Side-chain swaps in a nanobody against a DUF6922 domain-containing protein

The surface this nanobody covers is a loop bearing a tryptophan and two aspartates, together with neighbouring helices that present aromatic and charged side chains. It belongs to a DUF6922 domain-containing protein from Bacteroidota, and the sequence used may be a single domain of it. All structures and binding effects here are computed, and only experiments could confirm them.

Target: MQHDSGILSQFSKHLFWDIDTFELDINVHAKFIISKVIQYGNYTDWKLLVKCYGINLIVKNAQKIRELDKRTASFLAIIGEVPKASFLCYSTKPSTPKHWGF

Starting nanobody: QVQLVESGGGLVQAGGSLRLSCTASGRGVSILAAAWFRQAPGKEREFLATVKWSTGYLYYMDSVKGRFTISRDKGKNTVYLQMDSLKPEDTAVYYCTARPSRESLENYWGQGTQVTVSS

Predicted structure:
């Protein structure tokens, strides 16, 4: 019988520098936890993340992270069977100013 | 809208010291936690140390524990990083970051300050 609070304590402590882990719920804060681990976690953190959420949910959240490292996004695209272009981190700034000249 | 501005970077000899500052400004500034990260050329950004704003609780990565000291001045909305016994391996761009409120899980980031440690 495993409870959610035990799982969060198994992640590297530096991942949650900005919040106390007792304020986190593995289900409610999935996006936050996924985002921290895929950006700053080690391989052990990654394996635990997959165990908690599965590849599909991890990939869905990673697609929305504009600042995600492109090598990480490429890996996730392969294992999630989605195009690399589906990740926001492959977006580039417009080459022209946003406001209309015409 | 909150802006974080780092200062105090520069060139220093190995064994030397630097003190970095990071000040938060803007309308309705609040800080729950602040931290320092660094990024060396060609490497990923790395967490160094954090301070919880209200309690003053500190956490350091082993690589800098004993050499670096994080602190804050709540009245000035400023977080500091005192870096002692600097090594060439500490050469990087140093970033401050802050979590502003419990209602948002996004952090503010500074533009970074360069620290160069010569041998």
């Amino acid at each position: 019988m495993q409870h959610d609070s035990g799982i969060l304590s198994q992640f590297s402590k530096h991942l949650f520098w900005d919040i106390d882990t007792f304020e986190l719920d593995i289900n409610v804060h999935a996006k936050f936890i996924i985002s921290k681990v895929i950006q700053y976690g080690n391989y052990t953190d990654w394996k635990l993340l997959v165990k908690c959420y599965g590849i599909n949910l991890i990939v869905k959240n990673a697609q929305k992270i504009r600042e995600l490292d492109k090598r990480t996004a490429s890996f996730l695209a392969i294992i999630g069977e989605v195009p690399k272009a589906s990740f926001l981190c492959y977006s580039t700034k417009p080459s022209t100013p946003k406001h209309w000249g015409f | 809208q909150v802006q974080l501005v780092e200062s105090g970077g520069g060139l220093v000899q190995a064994g030397g010291s630097l003190r970095l500052s990071c000040t938060a400004s803007g309308r309705g500034v609040s800080i729950l936690a602040a931290a320092w990260f660094r990024q060396a050329p060609g490497k990923e950004r790395e967490f160094l140390a954090t301070v919880k704003w209200s309690t003053g609780y500190l956490y350091y990565m082993d690589s800098v524990k004993g050499r670096f000291t994080i602190s804050r001045d709540k009245g000035k909305n400023t977080v500091y990083l005192q870096m002692d016994s600097l090594k060439p391996e500490d050469t990087a761009v140093y970033y401050c970051t802050a979590r502003p409120s419990r209602e948002s899980l996004e952090n503010y980031w500074g533009q970074g300050t360069q620290v160069t440690v010569s041998s």

Numbering runs sequentially along each chain rather than by an antibody scheme, and swaps are always in the nanobody. At the start, its A33, A35, F37, F47, T50, T97 and N107 surround the target's W17, while its K52 and R102 form salt bridges with the target's D20 and E23. Each mutant is made from, and compared with, the best design so far.

The first mutant combines A to E at position 33, Y to S at 59, R to T at 102 and N to D at 107, and is predicted to weaken binding greatly. No reliable complex emerges. The old residues touched the target's W17, D18, K13, H14 and E23. Adding two acids and removing an arginine near an acidic loop may be the trouble, but no single swap can be blamed.

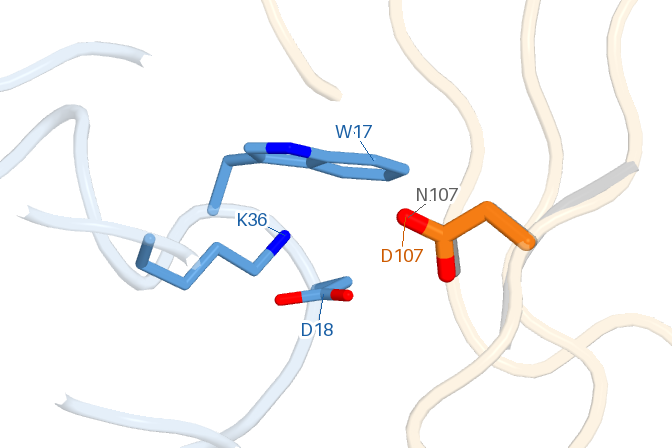
N to D at position 107, overlaid on the earlier pose near target W17, D18 and K36, with the old side chain gray, the new one orange and target residues blue. Throughout, dashed lines are the polar contacts of just the one model drawn; only those that persist from model to model count as bonds in the text.

T to S at position 50, in CDR2, is predicted to be helpful. Threonine lay against the target's W17 and hydrogen bonded to its backbone, whereas serine keeps only the packing. The contacts do not explain the gain, though losing a methyl group might ease the fit around the large ring. S50 is carried forward.

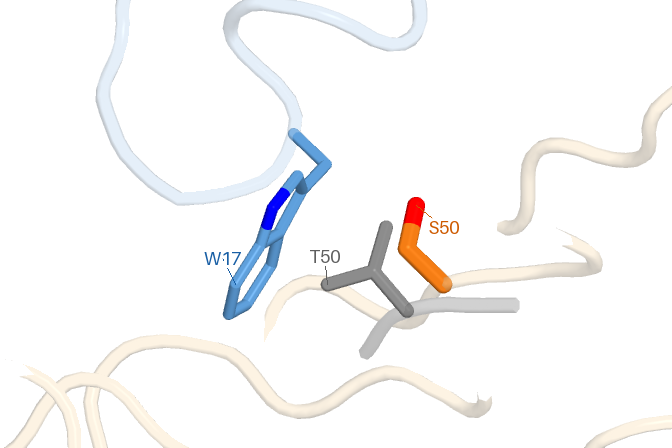
T to S at position 50, beside target W17.

Four swaps in CDR3, T to P at position 97, R to T at 99, R to K at 102 and N to K at 107, are together expected to hurt badly. The nanobody has no dependable placement. These positions had touched the target's W17, D18 and E23, including a hydrogen bond from nanobody N107 to D18, so the mutant disturbs several supports at once.

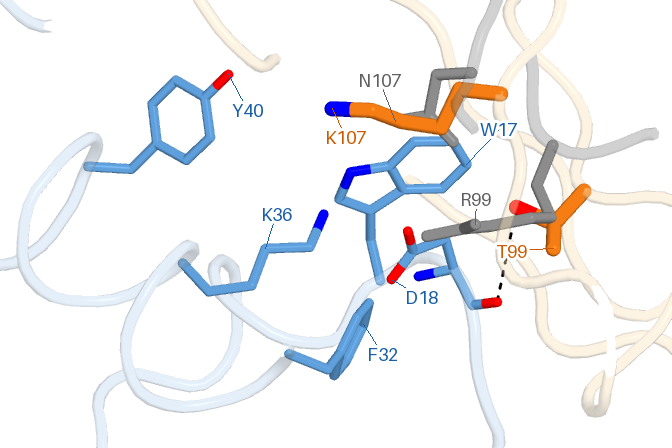
N to K at position 107 and R to T at 99, with target W17, D18, F32, K36 and Y40.

With S to P at position 50, Y to I at 57 and Y to F at 59, all in CDR2, the nanobody is expected to be a much weaker binder. Proline still meets the target's W17, but position 57 loses its faint touch on K13, and position 59 keeps K13 while losing H14. The binding pose moves. Proline may distort the strand, although its effect cannot be separated from the others.

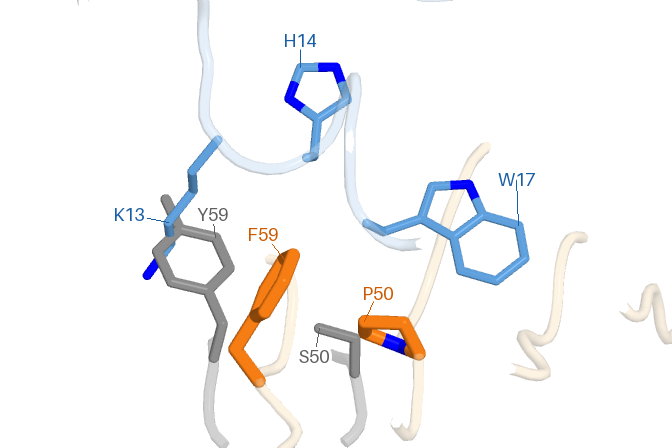
Y to F at position 59 and S to P at 50, with target K13, H14 and W17.

K to R at position 52, in CDR2, is predicted to be harmless, with no clear gain. Arginine keeps the salt bridge to the target's D20, rests against I19 and adds hydrogen bonds to the backbone of F16, W17 and I19. Its guanidinium group can reach several acceptors at once, yet more contacts do not mean a better result here. Lysine stays for now.

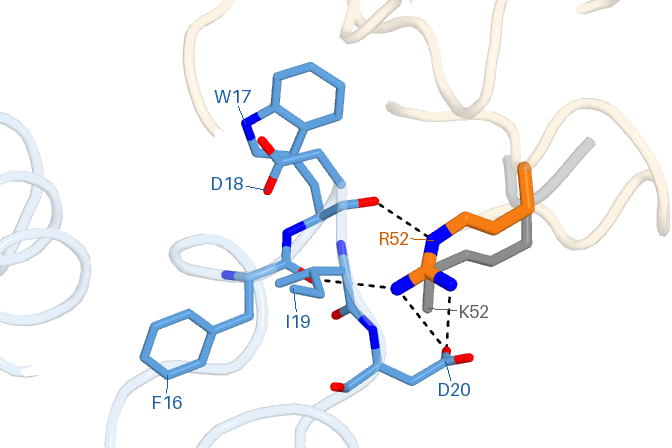
K to R at position 52, with target residues F16 through D20.

Swapping L to P at position 105, in CDR3, is predicted to weaken binding. Leucine leaned on the target's F32, and proline makes no lasting contact. The likely cost is lost hydrophobic packing, perhaps with added strain in the loop, so leucine is retained.

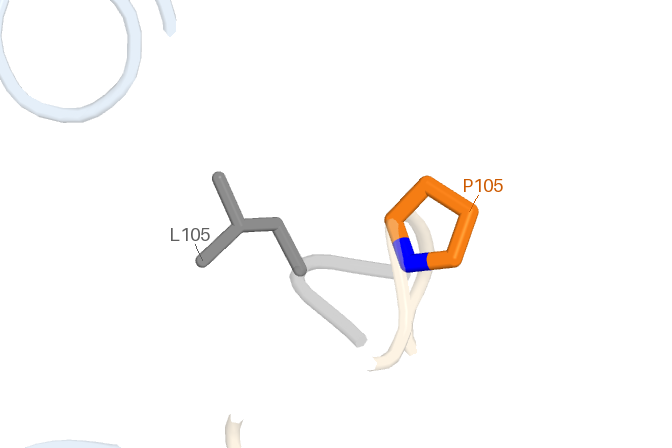
L to P at position 105, with the old binder overlaid on the new pose and no target residue near enough to draw.

The next mutant carries K to R at position 52, P to V at 100, E to L at 103 and L to F at 105, and is expected to be a stronger binder. Where leucine reached only the target's F32, phenylalanine touches I19, E23, L24, H29 and F32. Nanobody R52 keeps the D20 salt bridge, lies against D18 and bonds to the backbone of W17 and I19, while nanobody R99 gains a salt bridge to E23. Positions 100 and 103 have no consistent contact before or after. Filling a largely hydrophobic patch with a ring is a plausible source of the gain, but that swap is not isolated. All four are carried forward.

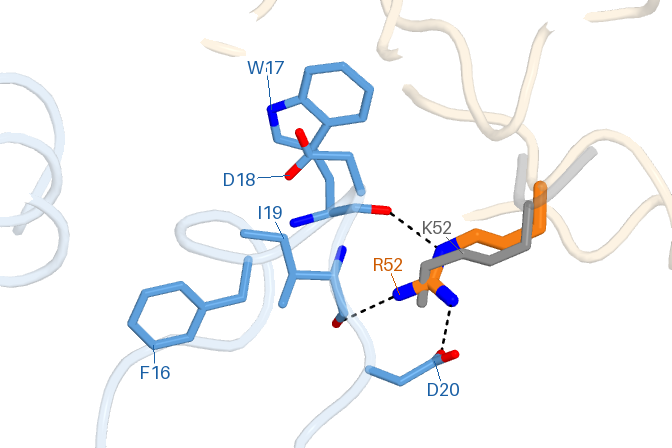
K to R at position 52, with target F16, W17, D18, I19 and D20.

F to Y at position 105 is expected to hurt. Tyrosine gains a hydrogen bond to the target's H29 and still touches I19 and F32, but gives up E23 and L24. Nanobody R99 also loses its salt bridge to E23, and R52 trades packing on D18 for I19. The hydroxyl seems to reposition the ring at a cost the new bond does not repay.

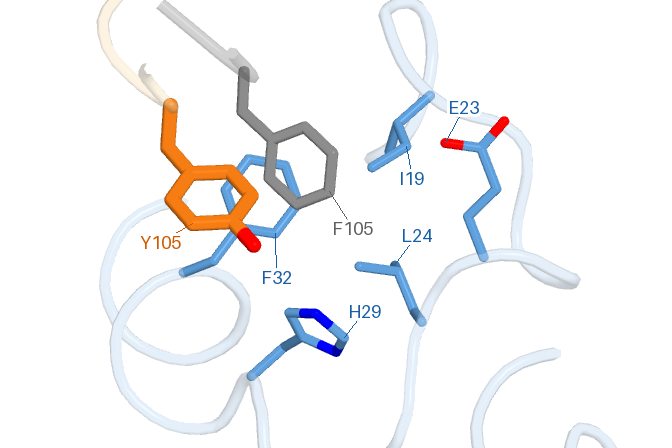
F to Y at position 105, among target I19, E23, L24, H29 and F32.

A mutant with A to V at position 34, L to T at 58 and E to K at 106 is predicted to strengthen binding. Position 34, in CDR1, only grazes the target's W17 with either side chain, and the other two stay out of steady contact. Direct contacts therefore offer no explanation. Better loop support or a more positive net charge is possible, and all three swaps are kept.

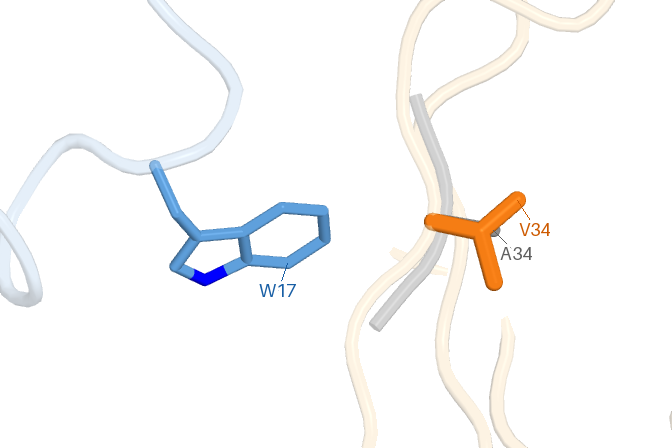
A to V at position 34, near target W17.

R to Q at position 99, in CDR3, is predicted to be very harmful. Arginine lay against the target's D18, bonded to its backbone and paired with E23. Glutamine touches W17 and D18 and hydrogen bonds to D18, but cannot form a salt bridge. Nanobody R102 also loses its bridge to D20, and F105 its contact with E23, suggesting that R99 helps organize its neighbours.

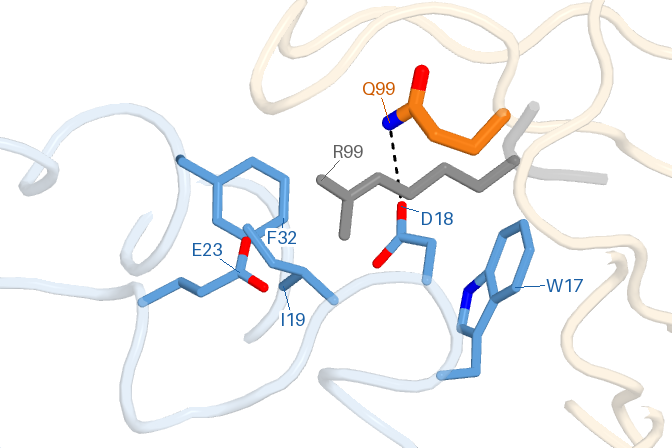
R to Q at position 99, with target W17, D18, I19, E23 and F32.

Making the swap A to V at position 33, in CDR1, gives what is expected to be a weaker binder. Both residues touch the target's W17 and D18. With valine, however, nanobody R52 loses its bond to the W17 backbone and its packing on D18, and N107 loses a hydrogen bond to the target's K36. The branched side chain probably crowds a tight spot.

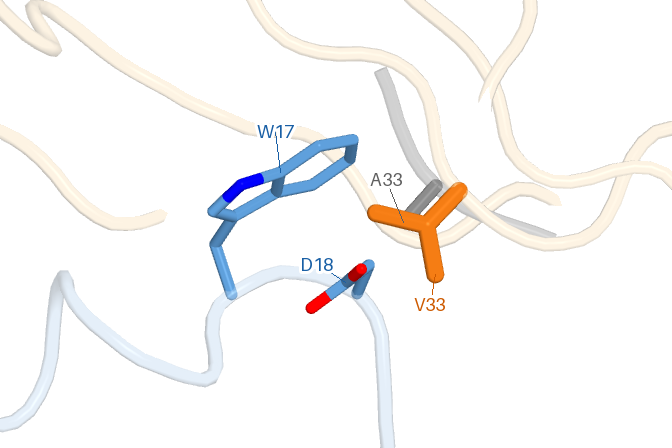
A to V at position 33, beside target W17 and D18.

Together, V to I at position 34, R to N at 52, R to F at 99 and F to H at 105 are predicted to weaken binding severely. The modelled complex is too uncertain to assign new contacts. The mutant removes two arginines that held the target's acidic stretch and puts a more polar ring at the F32 patch, and any of these could contribute.

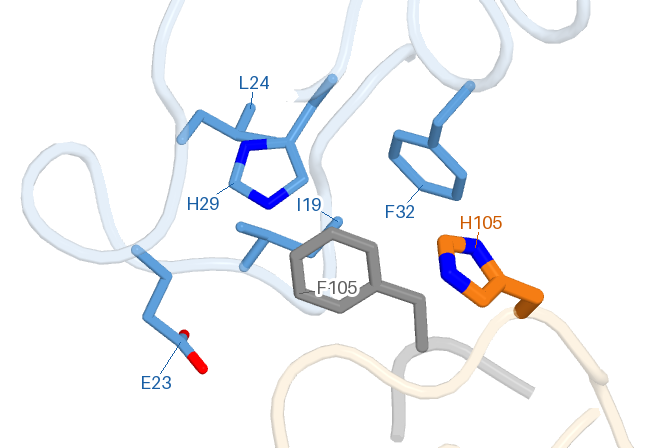
F to H at position 105, overlaid on the earlier pose among target I19, E23, L24, H29 and F32.

R to S at position 52 is expected to hurt a great deal. Arginine bonded to the backbone of the target's F16, W17 and I19, touched D18 and paired with D20, while serine holds none of these. The salt bridges from nanobody R99 to E23 and R102 to D20 also vanish, as does A33's contact with D18. Since lysine and arginine performed alike earlier, length and positive charge appear to be what matters.

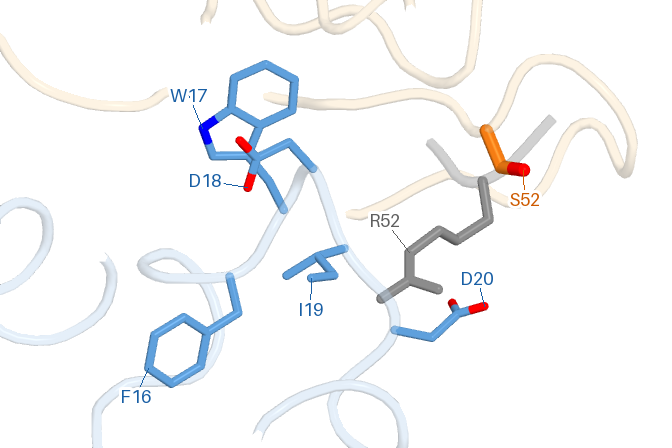
R to S at position 52, with target residues F16 through D20.

S to A at position 50 is predicted to be harmful. Both side chains sit against the target's W17, so the contacts do not reveal why. With serine favored over both threonine and alanine, the site may want a hydroxyl without extra bulk, though serine shows no steady hydrogen bond to the target.

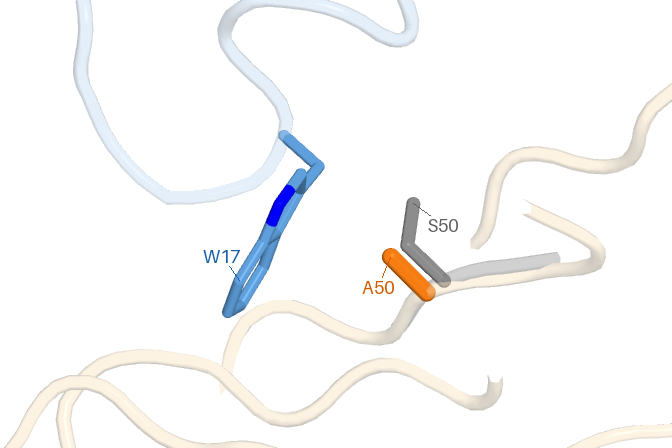
S to A at position 50, beside target W17.

For R to T at position 99, the prediction is weaker binding. Threonine touches and hydrogen bonds to the target's D18, but the E23 salt bridge is gone and the nanobody settles differently. Its L103 now reaches the target's I19 and H29, and its R52 reaches I19, while its A33 and T97 leave W17 and its R102 releases D20. As with glutamine, a neutral hydrogen bond seems a poor substitute for arginine's charge and reach.

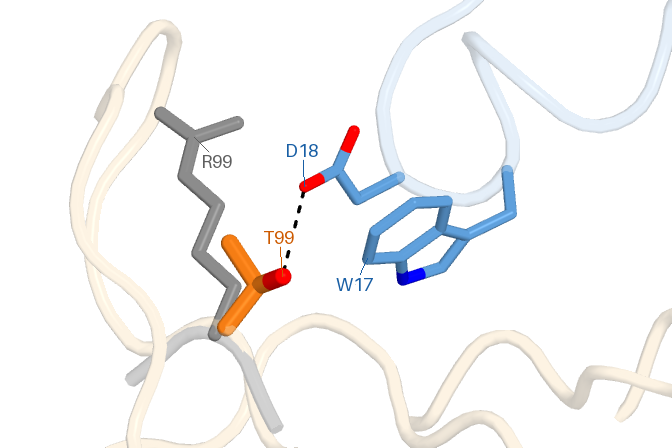
R to T at position 99 near target W17 and D18, with the old binder overlaid on the new pose.

R to E at position 99 is predicted to be strongly harmful, and no credible pose is found. An acid now occupies the place where arginine met the target's D18 and E23. Repulsion is the natural inference, on top of the lost attraction that the neutral replacements also suffer.

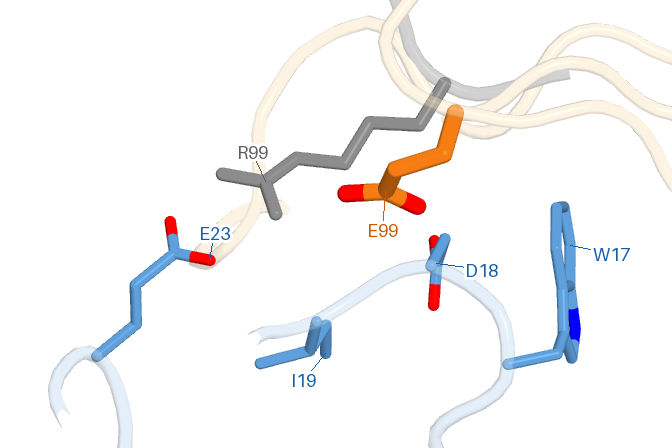
R to E at position 99, overlaid on the earlier pose with target W17, D18, I19 and E23.

R to Y at position 102, in CDR3, is expected to hurt. Arginine bridged the target's D20 and E23, and tyrosine finds no stable partner. Nanobody R99 and F105 also lose hold of E23, and R52 shifts from D18 to I19, again suggesting that the contacts along this stretch depend on one another.

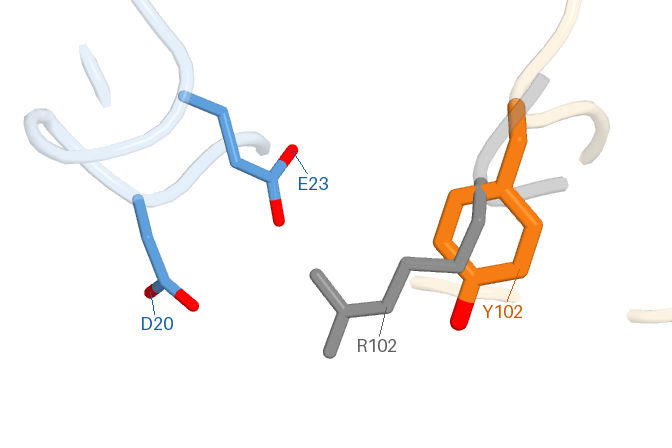
R to Y at position 102, near target D20 and E23.

The best design overall is the one reached with the swaps at positions 34, 58 and 106. It differs from the start by V34, S50, R52, T58, V100, L103, F105 and K106, and is expected to be a much stronger binder, with a confidently modelled interface.

Final nanobody: QVQLVESGGGLVQAGGSLRLSCTASGRGVSILAVAWFRQAPGKEREFLASVRWSTGYTYYMDSVKGRFTISRDKGKNTVYLQMDSLKPEDTAVYYCTARVSRLSFKNYWGQGTQVTVSS

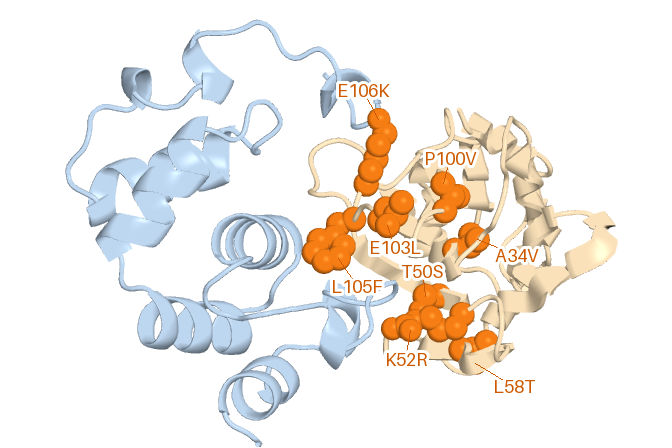
The whole final complex, with the target pale blue, the nanobody pale orange and side chains that differ from the start as orange spheres.

The predictions favor a close fit around the target's W17, lined by nanobody A33, A35, F37, F47, S50, T97 and N107. Position 33 does better with alanine than valine, and position 50 with serine than threonine or alanine. At the edges, nanobody Y57, Y59 and M61 cover the target's K13 and H14, and W109 meets W100, although none is tested alone.

The target's D18, D20 and E23 call for long, positive side chains: arginine at nanobody positions 99 and 102, and arginine or lysine at 52. Its patch of I19, L24, H29 and F32 is best served, among the designs modelled, by phenylalanine at position 105. The predictions argue against neutral replacements for the three arginines, an acid at 99, extra bulk at 33, and proline or tyrosine at 105, even when a swap brings a new hydrogen bond.